Designing a helical minibinder against a bacterial SnoaL-like domain-containing protein

This site on a bacterial SnoaL-like domain-containing protein poses a problem of mixed chemistry. Greasy and aromatic side chains, several on loops, lie beside lysines and arginines, so a binder must cover nonpolar surface without stranding charged or hydrogen-bonding groups. All structures and effects described here are computed from models of the interface, not measured.

Target sequence: MYHRIVRSRVLATFAHLNSHDYRSVVDTFSPHITHRFAGDHALGGMRHSRTAAQRWYERLFRLFPDLRFFVENIVVAGLPHHTQVAVQFRVELTDPVGERYENRVAQLIRIKWGKIVHIDLYEDTSKLVRLLTMLSDCGTTEASAAPITD

Starting binder, 72 residues: MEDEEEEERKRKRRRAMKRIVRLIFAAYKGLSREQKYVAEDRIWQALVKFFNEEETEEFSEVWDELYEEEEQ

The binder engages through its second and third helices. Its Glu40, Ile43, Trp44, Leu47, Phe59 and Trp63 gather around the target's loop residue Trp113, while its Glu53 and Asp64 pair with basic residues.

The first variant combines Arg22 to Glu, Tyr37 to Ala and Glu40 to Ala, and is flagged for a large predicted affinity loss. Position 22, on helix 1, has no lasting contact either way. On helix 2, Tyr37 gives up its packing and backbone hydrogen bond with the target's Tyr2. Glu40 lies against the target's Leu79, Pro80, His81 and Trp113 and hydrogen-bonds to the side chain and backbone of His81; alanine keeps only Pro80. Either truncation could be responsible.

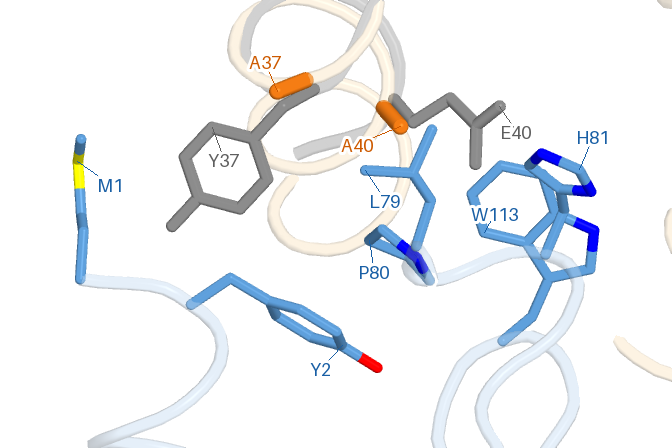
Glu40 to Ala and Tyr37 to Ala near the target's Tyr2 and His81, with old side chains gray, new ones orange and target residues blue. Throughout, dashed lines are the polar contacts of just the one model drawn; a bond that most other predictions lack is treated as absent in the text.

Checked computationally, Tyr37 to Ile, Glu40 to His and Trp44 to Tyr look like a major downgrade. No reliable bound arrangement emerges, so there are no new contacts to read. All three original helix 2 residues hydrogen-bond to the target's backbone, Trp44 at Trp113, and the replacements may be unable to reproduce that geometry.

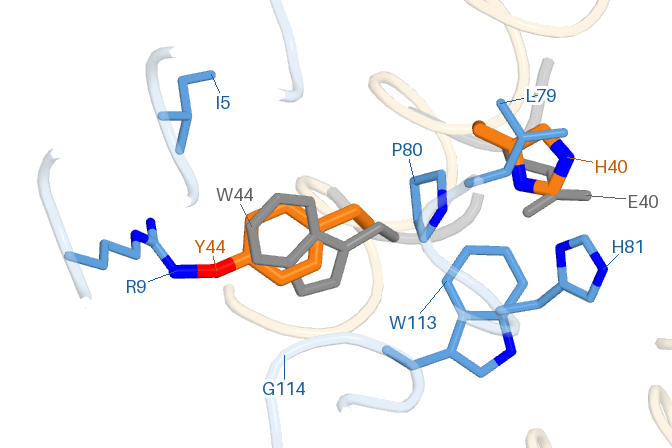
Trp44 to Tyr and Glu40 to His, with the target's Arg9, His81 and Trp113.

Modelling places Glu40 to Ala with Asp41 to Phe below the best design so far, still the starting one. Asp41 only grazes the target's Pro80, whereas phenylalanine reaches Met1, Tyr2 and Ile5 at the target's N terminus. That added packing apparently cannot repay the hydrogen bonds to His81 that alanine again forfeits.

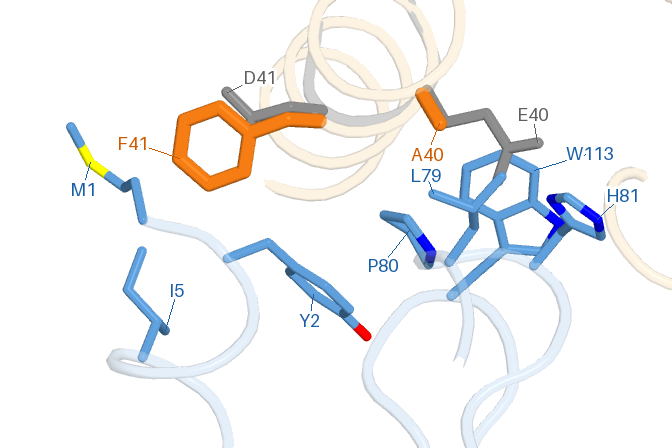
Glu40 to Ala and Asp41 to Phe, with the target's Met1, Tyr2, Ile5 and His81.

Introduced together, Arg33 to Leu, Glu40 to Asp and Glu53 to Tyr produce a large loss in predicted binding, with no dependable placement. Arg33, on helix 2, only skims the target. Aspartate keeps the charge at 40 but may fall short of His81, while tyrosine cannot replace the salt bridges from Glu53, on helix 3, to the target's Arg50 and Lys115.

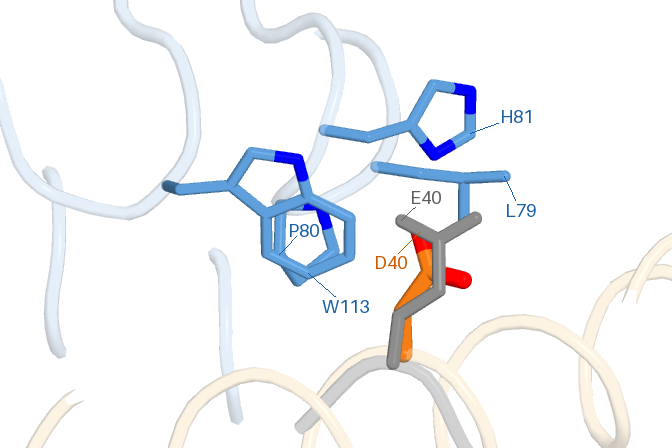
Glu40 to Asp, with the target's Leu79, Pro80, His81 and Trp113.

Under Tyr37 to Ala and Asp41 to Phe, predicted affinity moves upward. Ala37 again loses the target's Tyr2 and just brushes Leu79, but Phe41, one helical turn along, takes over Tyr2 and adds Met1 and Ile5. A ring plausibly suits this nonpolar patch better than a carboxylate. Both substitutions lost ground when accompanied by Glu40 to Ala, which points to that change as the earlier liability. This variant becomes the best design so far.

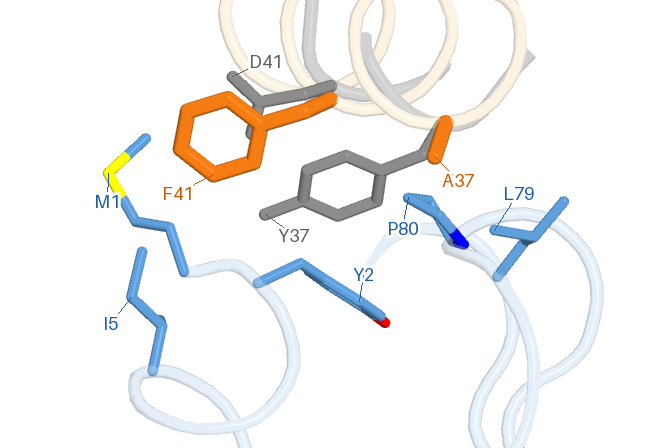
Asp41 to Phe and Tyr37 to Ala, with the target's Met1, Tyr2, Ile5 and Leu79.

The variant with Glu40 to Asn, Glu57 to Val and Trp63 to Val is expected to bind far worse, and its position on the target is unresolved. On helix 3, Glu57 had hydrogen-bonded to the target's Ser30, and Trp63 had covered His81 and Trp113. Valine offers neither a polar group nor a broad ring, and asparagine shortens and neutralizes position 40.

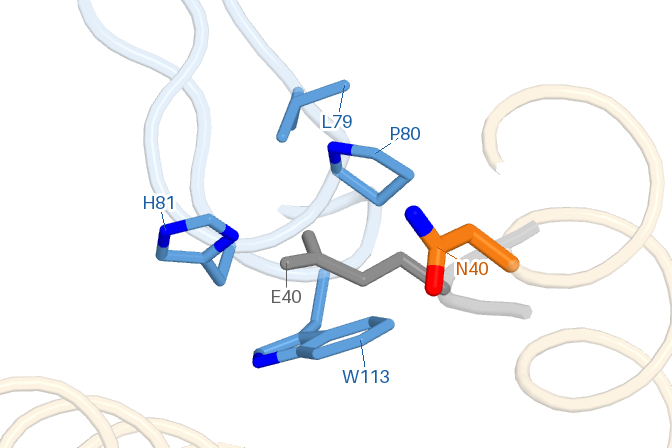
Glu40 to Asn, with the target's Leu79, Pro80, His81 and Trp113.

Arg42 to Leu, Trp44 to Phe and Val48 to Glu, all on helix 2, are flagged for a predicted affinity gain. Position 42 stays out of contact. Phe44 keeps the target's Tyr2, Trp113 and Gly114 and adds Pro80, while surrendering Ile5, Arg9 and the backbone hydrogen bond. Glu48 forms a salt bridge with Arg9, on the target's first helix, where valine had no stable contact. The smaller ring may leave room for that charge pair, though the contributions cannot be separated. All three are carried forward into the best design so far.

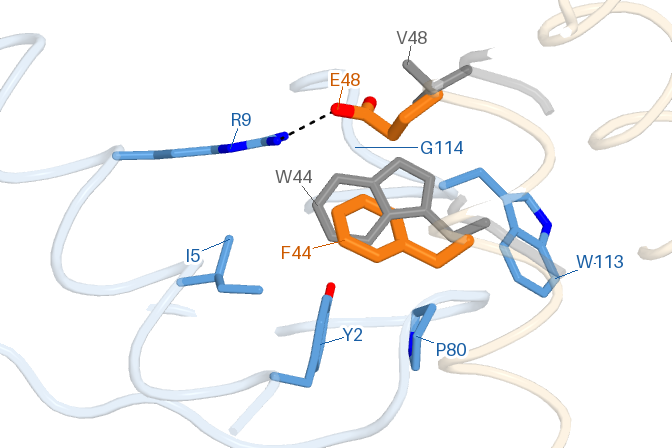
Trp44 to Phe and Val48 to Glu, with the target's Tyr2, Arg9, Pro80 and Trp113.

Checked in the model, Glu40 to Arg with Glu53 to Ile looks like a severe downgrade and yields no trustworthy complex. Arginine brings a longer, positive side chain to the target's His81 loop, and isoleucine leaves the target's Arg50 and Lys115 without their partner. Either change could upset binding to this basic surface.

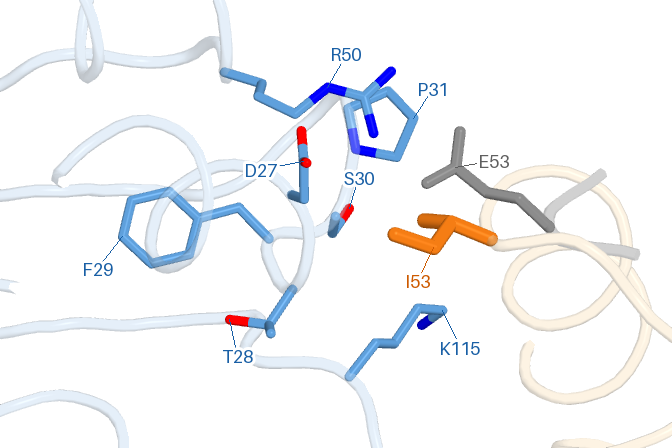
Glu53 to Ile, with the target's Pro31, Arg50 and Lys115.

Prediction puts Ala37 to Ile, Ile43 to Thr and Phe59 to Asn far below the best design so far, without a convincing pose. Ile43 on helix 2 and Phe59 on helix 3 both rest against the target's Trp113, so smaller, polar replacements probably weaken its enclosure. The effect of isoleucine at 37, near the target's Leu79, is unclear.

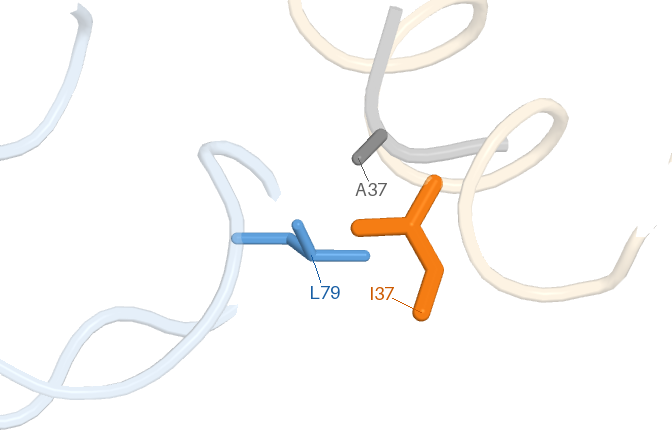
Ala37 to Ile beside the target's Leu79, with the variant overlaid on the earlier design's pose.

Introducing Glu40 to Met and Trp63 to Val produces a steep loss in computed binding. Both new residues touch only the target's Trp113, abandoning His81. The binder shifts: its Glu34, Ala37 and Val38 pick up contacts, but Phe41 loses the target's Met1, Ile43 loses Trp113 and Phe44 loses Tyr2. The grip on His81 may therefore help hold the rest in register.

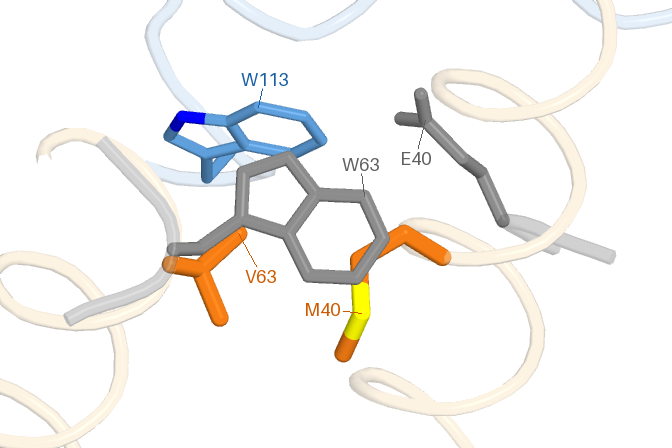
Glu40 to Met and Trp63 to Val at the target's Trp113, with the old binder overlaid on the new pose.

With Phe41 to Tyr and Leu47 to Phe, modelled affinity falls sharply. Tyr41 keeps the target's Tyr2 and Ile5 but loses Met1, and Phe47, on helix 2, touches Trp113 as leucine did. The binder's Tyr67 also loses its contact with the target's His81. These modest differences do not explain so large a drop.

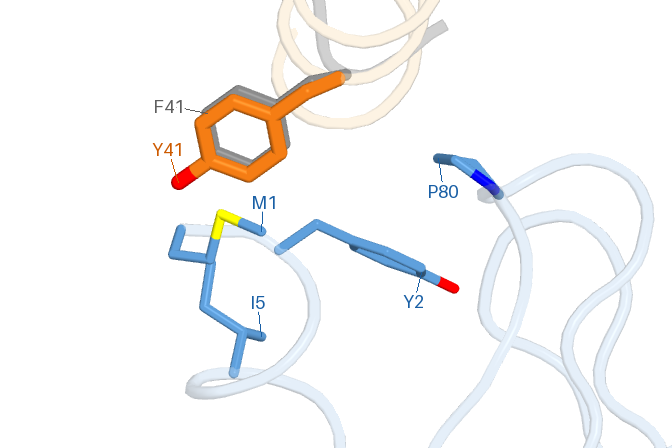
Phe41 to Tyr, with the target's Met1, Tyr2, Ile5 and Pro80.

The Tyr28 to Val and Asp64 to Asn variant is predicted to bind much worse, and no credible docking is found. The binder's Tyr28, on helix 1, only grazes the target's His81, whereas Asp64, on helix 3, forms a salt bridge with the target's Lys112. Asparagine keeps the size but removes the charge, a plausible cause, although Tyr28 might also support the binder's fold.

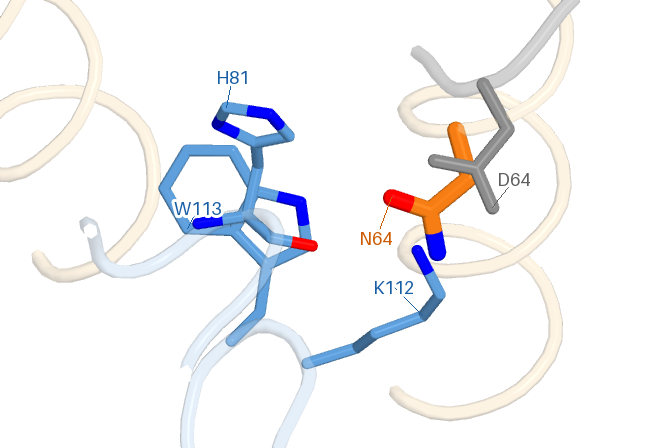
Asp64 to Asn near the target's Lys112, with the variant overlaid on the earlier design's pose.

Glu57 to Leu, Asp64 to Ser and Glu69 to Lys are flagged for a heavy predicted affinity loss, leaving the binding mode uncertain. Glu69 has no regular target contact, but the other two substitutions remove the groups that bond to the target's Ser30 and Lys112. Helix 3 also becomes considerably less negative, which probably suits the nearby lysines poorly.

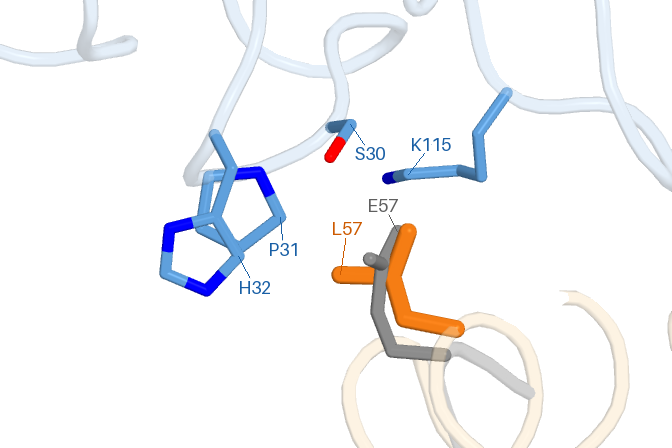
Glu57 to Leu near the target's Ser30 and Pro31, with the variant overlaid on the earlier design's pose.

Checked by computation, Phe41 to Met with Ser60 to Lys looks like a large downgrade. Met41 retains the target's Tyr2 and Ile5 but misses Met1, and Lys60, on helix 3, leans on Trp113, which serine hardly reached. The binder moves, drawing Glu40 off the target's Leu79 and Phe44 off Tyr2 and Pro80; new contacts from its Lys36 and Asp64 seem not to compensate. A long positive side chain near the target's Lys112 may contribute to the displacement.

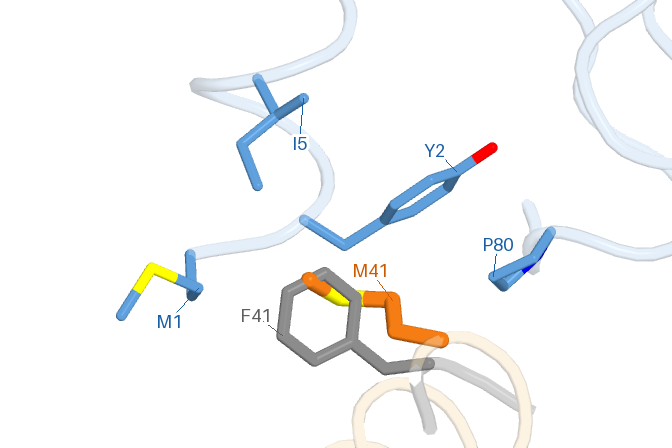
Phe41 to Met, with the target's Met1, Tyr2, Ile5 and Pro80.

The calculation ranks Phe41 to Glu, Leu47 to Phe and Trp63 to His well beneath the best design so far, and gives no firm pose. Glutamate would put a charge against the target's nonpolar N-terminal patch. The other two enlarge one neighbor of the target's Trp113 and shrink another, possibly spoiling the fit.

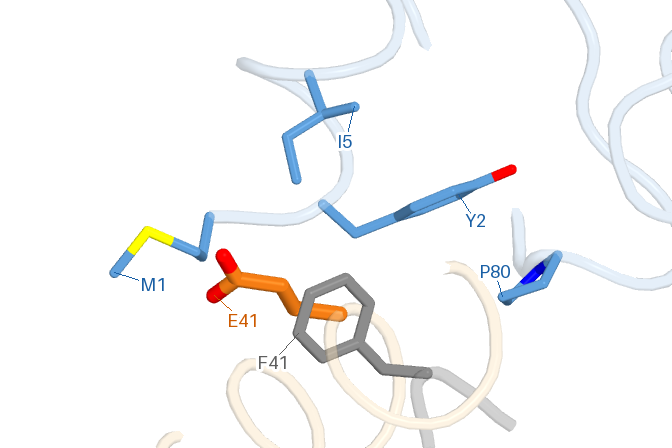
Phe41 to Glu, with the target's Met1, Tyr2, Ile5 and Pro80.

Bringing in Glu40 to Leu, Phe44 to Trp and Glu48 to Gln produces a loss in predicted binding. Leu40 touches the same target residues as glutamate but cannot hydrogen-bond to His81, from which the binder's Trp63 also parts. Trp44 regains the target's Ile5 and Arg9 without its former backbone bond, and Gln48 reduces the Arg9 salt bridge to a hydrogen bond. Extra packing appears not to replace these polar interactions.

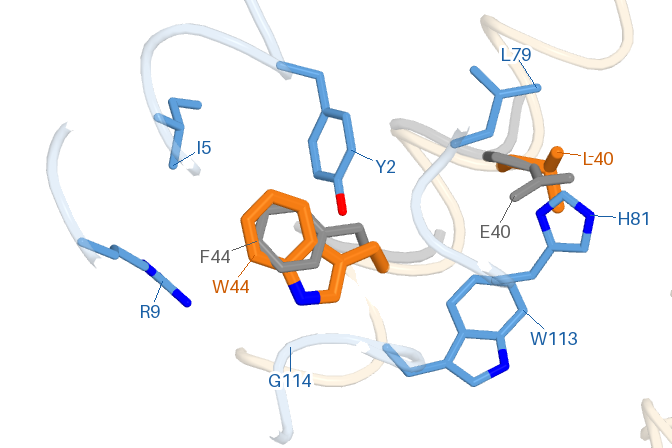
Phe44 to Trp and Glu40 to Leu, with the target's Ile5, Arg9, His81 and Trp113.

Under Ile43 to Thr and Glu53 to Asp, expected affinity moves downward. Thr43 still touches the target's Trp113. Asp53 keeps the salt bridge to the target's Lys115 but loses Arg50 and Pro31, suggesting that glutamate's extra length matters. The binder's Phe44 also slips off the target's Gly114, and its Tyr67 off His81.

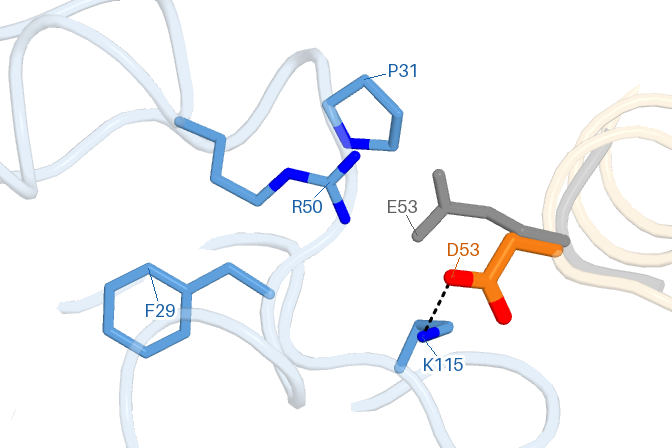
Glu53 to Asp, with the target's Pro31, Arg50 and Lys115.

The variant with Glu40 to Asp, Phe44 to Asp and Asp64 to Glu is predicted to bind far worse, with no settled position on the target. Asp44 would place a carboxylate where a ring lay against the target's Tyr2, Pro80 and Trp113, a likely penalty. The other substitutions keep their charge but alter their reach toward the target's His81 and Lys112.

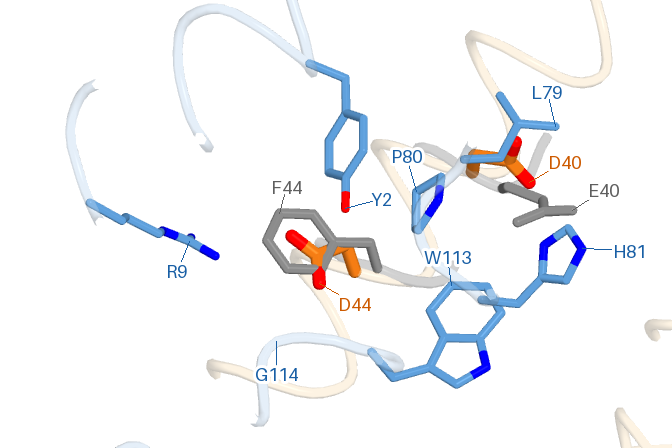
Phe44 to Asp and Glu40 to Asp, with the target's Tyr2, Pro80, His81 and Trp113.

The best design overall carries Tyr37 to Ala, Asp41 to Phe, Arg42 to Leu, Trp44 to Phe and Val48 to Glu. It is predicted to bind far better than the starting design, through a confidently modelled interface.

Final binder: MEDEEEEERKRKRRRAMKRIVRLIFAAYKGLSREQKAVAEFLIFQALEKFFNEEETEEFSEVWDELYEEEEQ

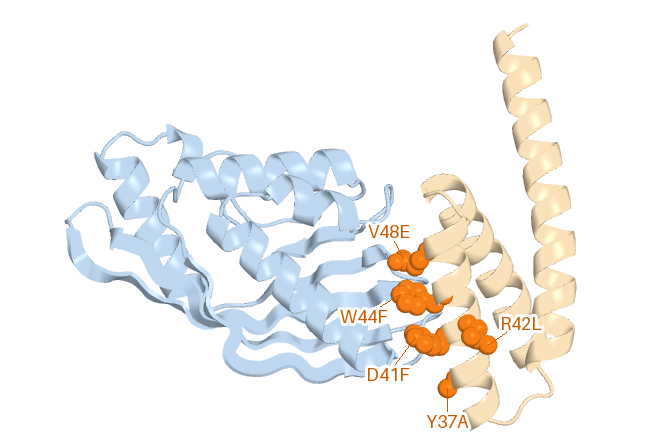
The whole final complex, with the target pale blue, the binder pale orange and side chains that differ from the start as orange spheres.

For this target, the predictions favor a nonpolar center bordered by well-placed acids. The binder's Ile43, Phe44, Leu47, Phe59 and Trp63 enclose the target's Trp113, and Phe41 covers Met1, Tyr2 and Ile5, with alanine sufficient at 37 alongside it. Glutamate is favored at 40, where it both packs against the target's loop and hydrogen-bonds to His81; every variant replacing it fares worse. Around the edge, the models favor Glu48 for the target's Arg9, Glu53 for Arg50 and Lys115, Glu57 for Ser30, and Asp64 for Lys112.

The predictions argue against neutralizing or shortening those acids, putting charge at 41 or 44, shrinking the side chains around the target's Trp113, or adding bulk at 47 or 60. Because every variant combines substitutions, these preferences are inferences, best supported at position 40.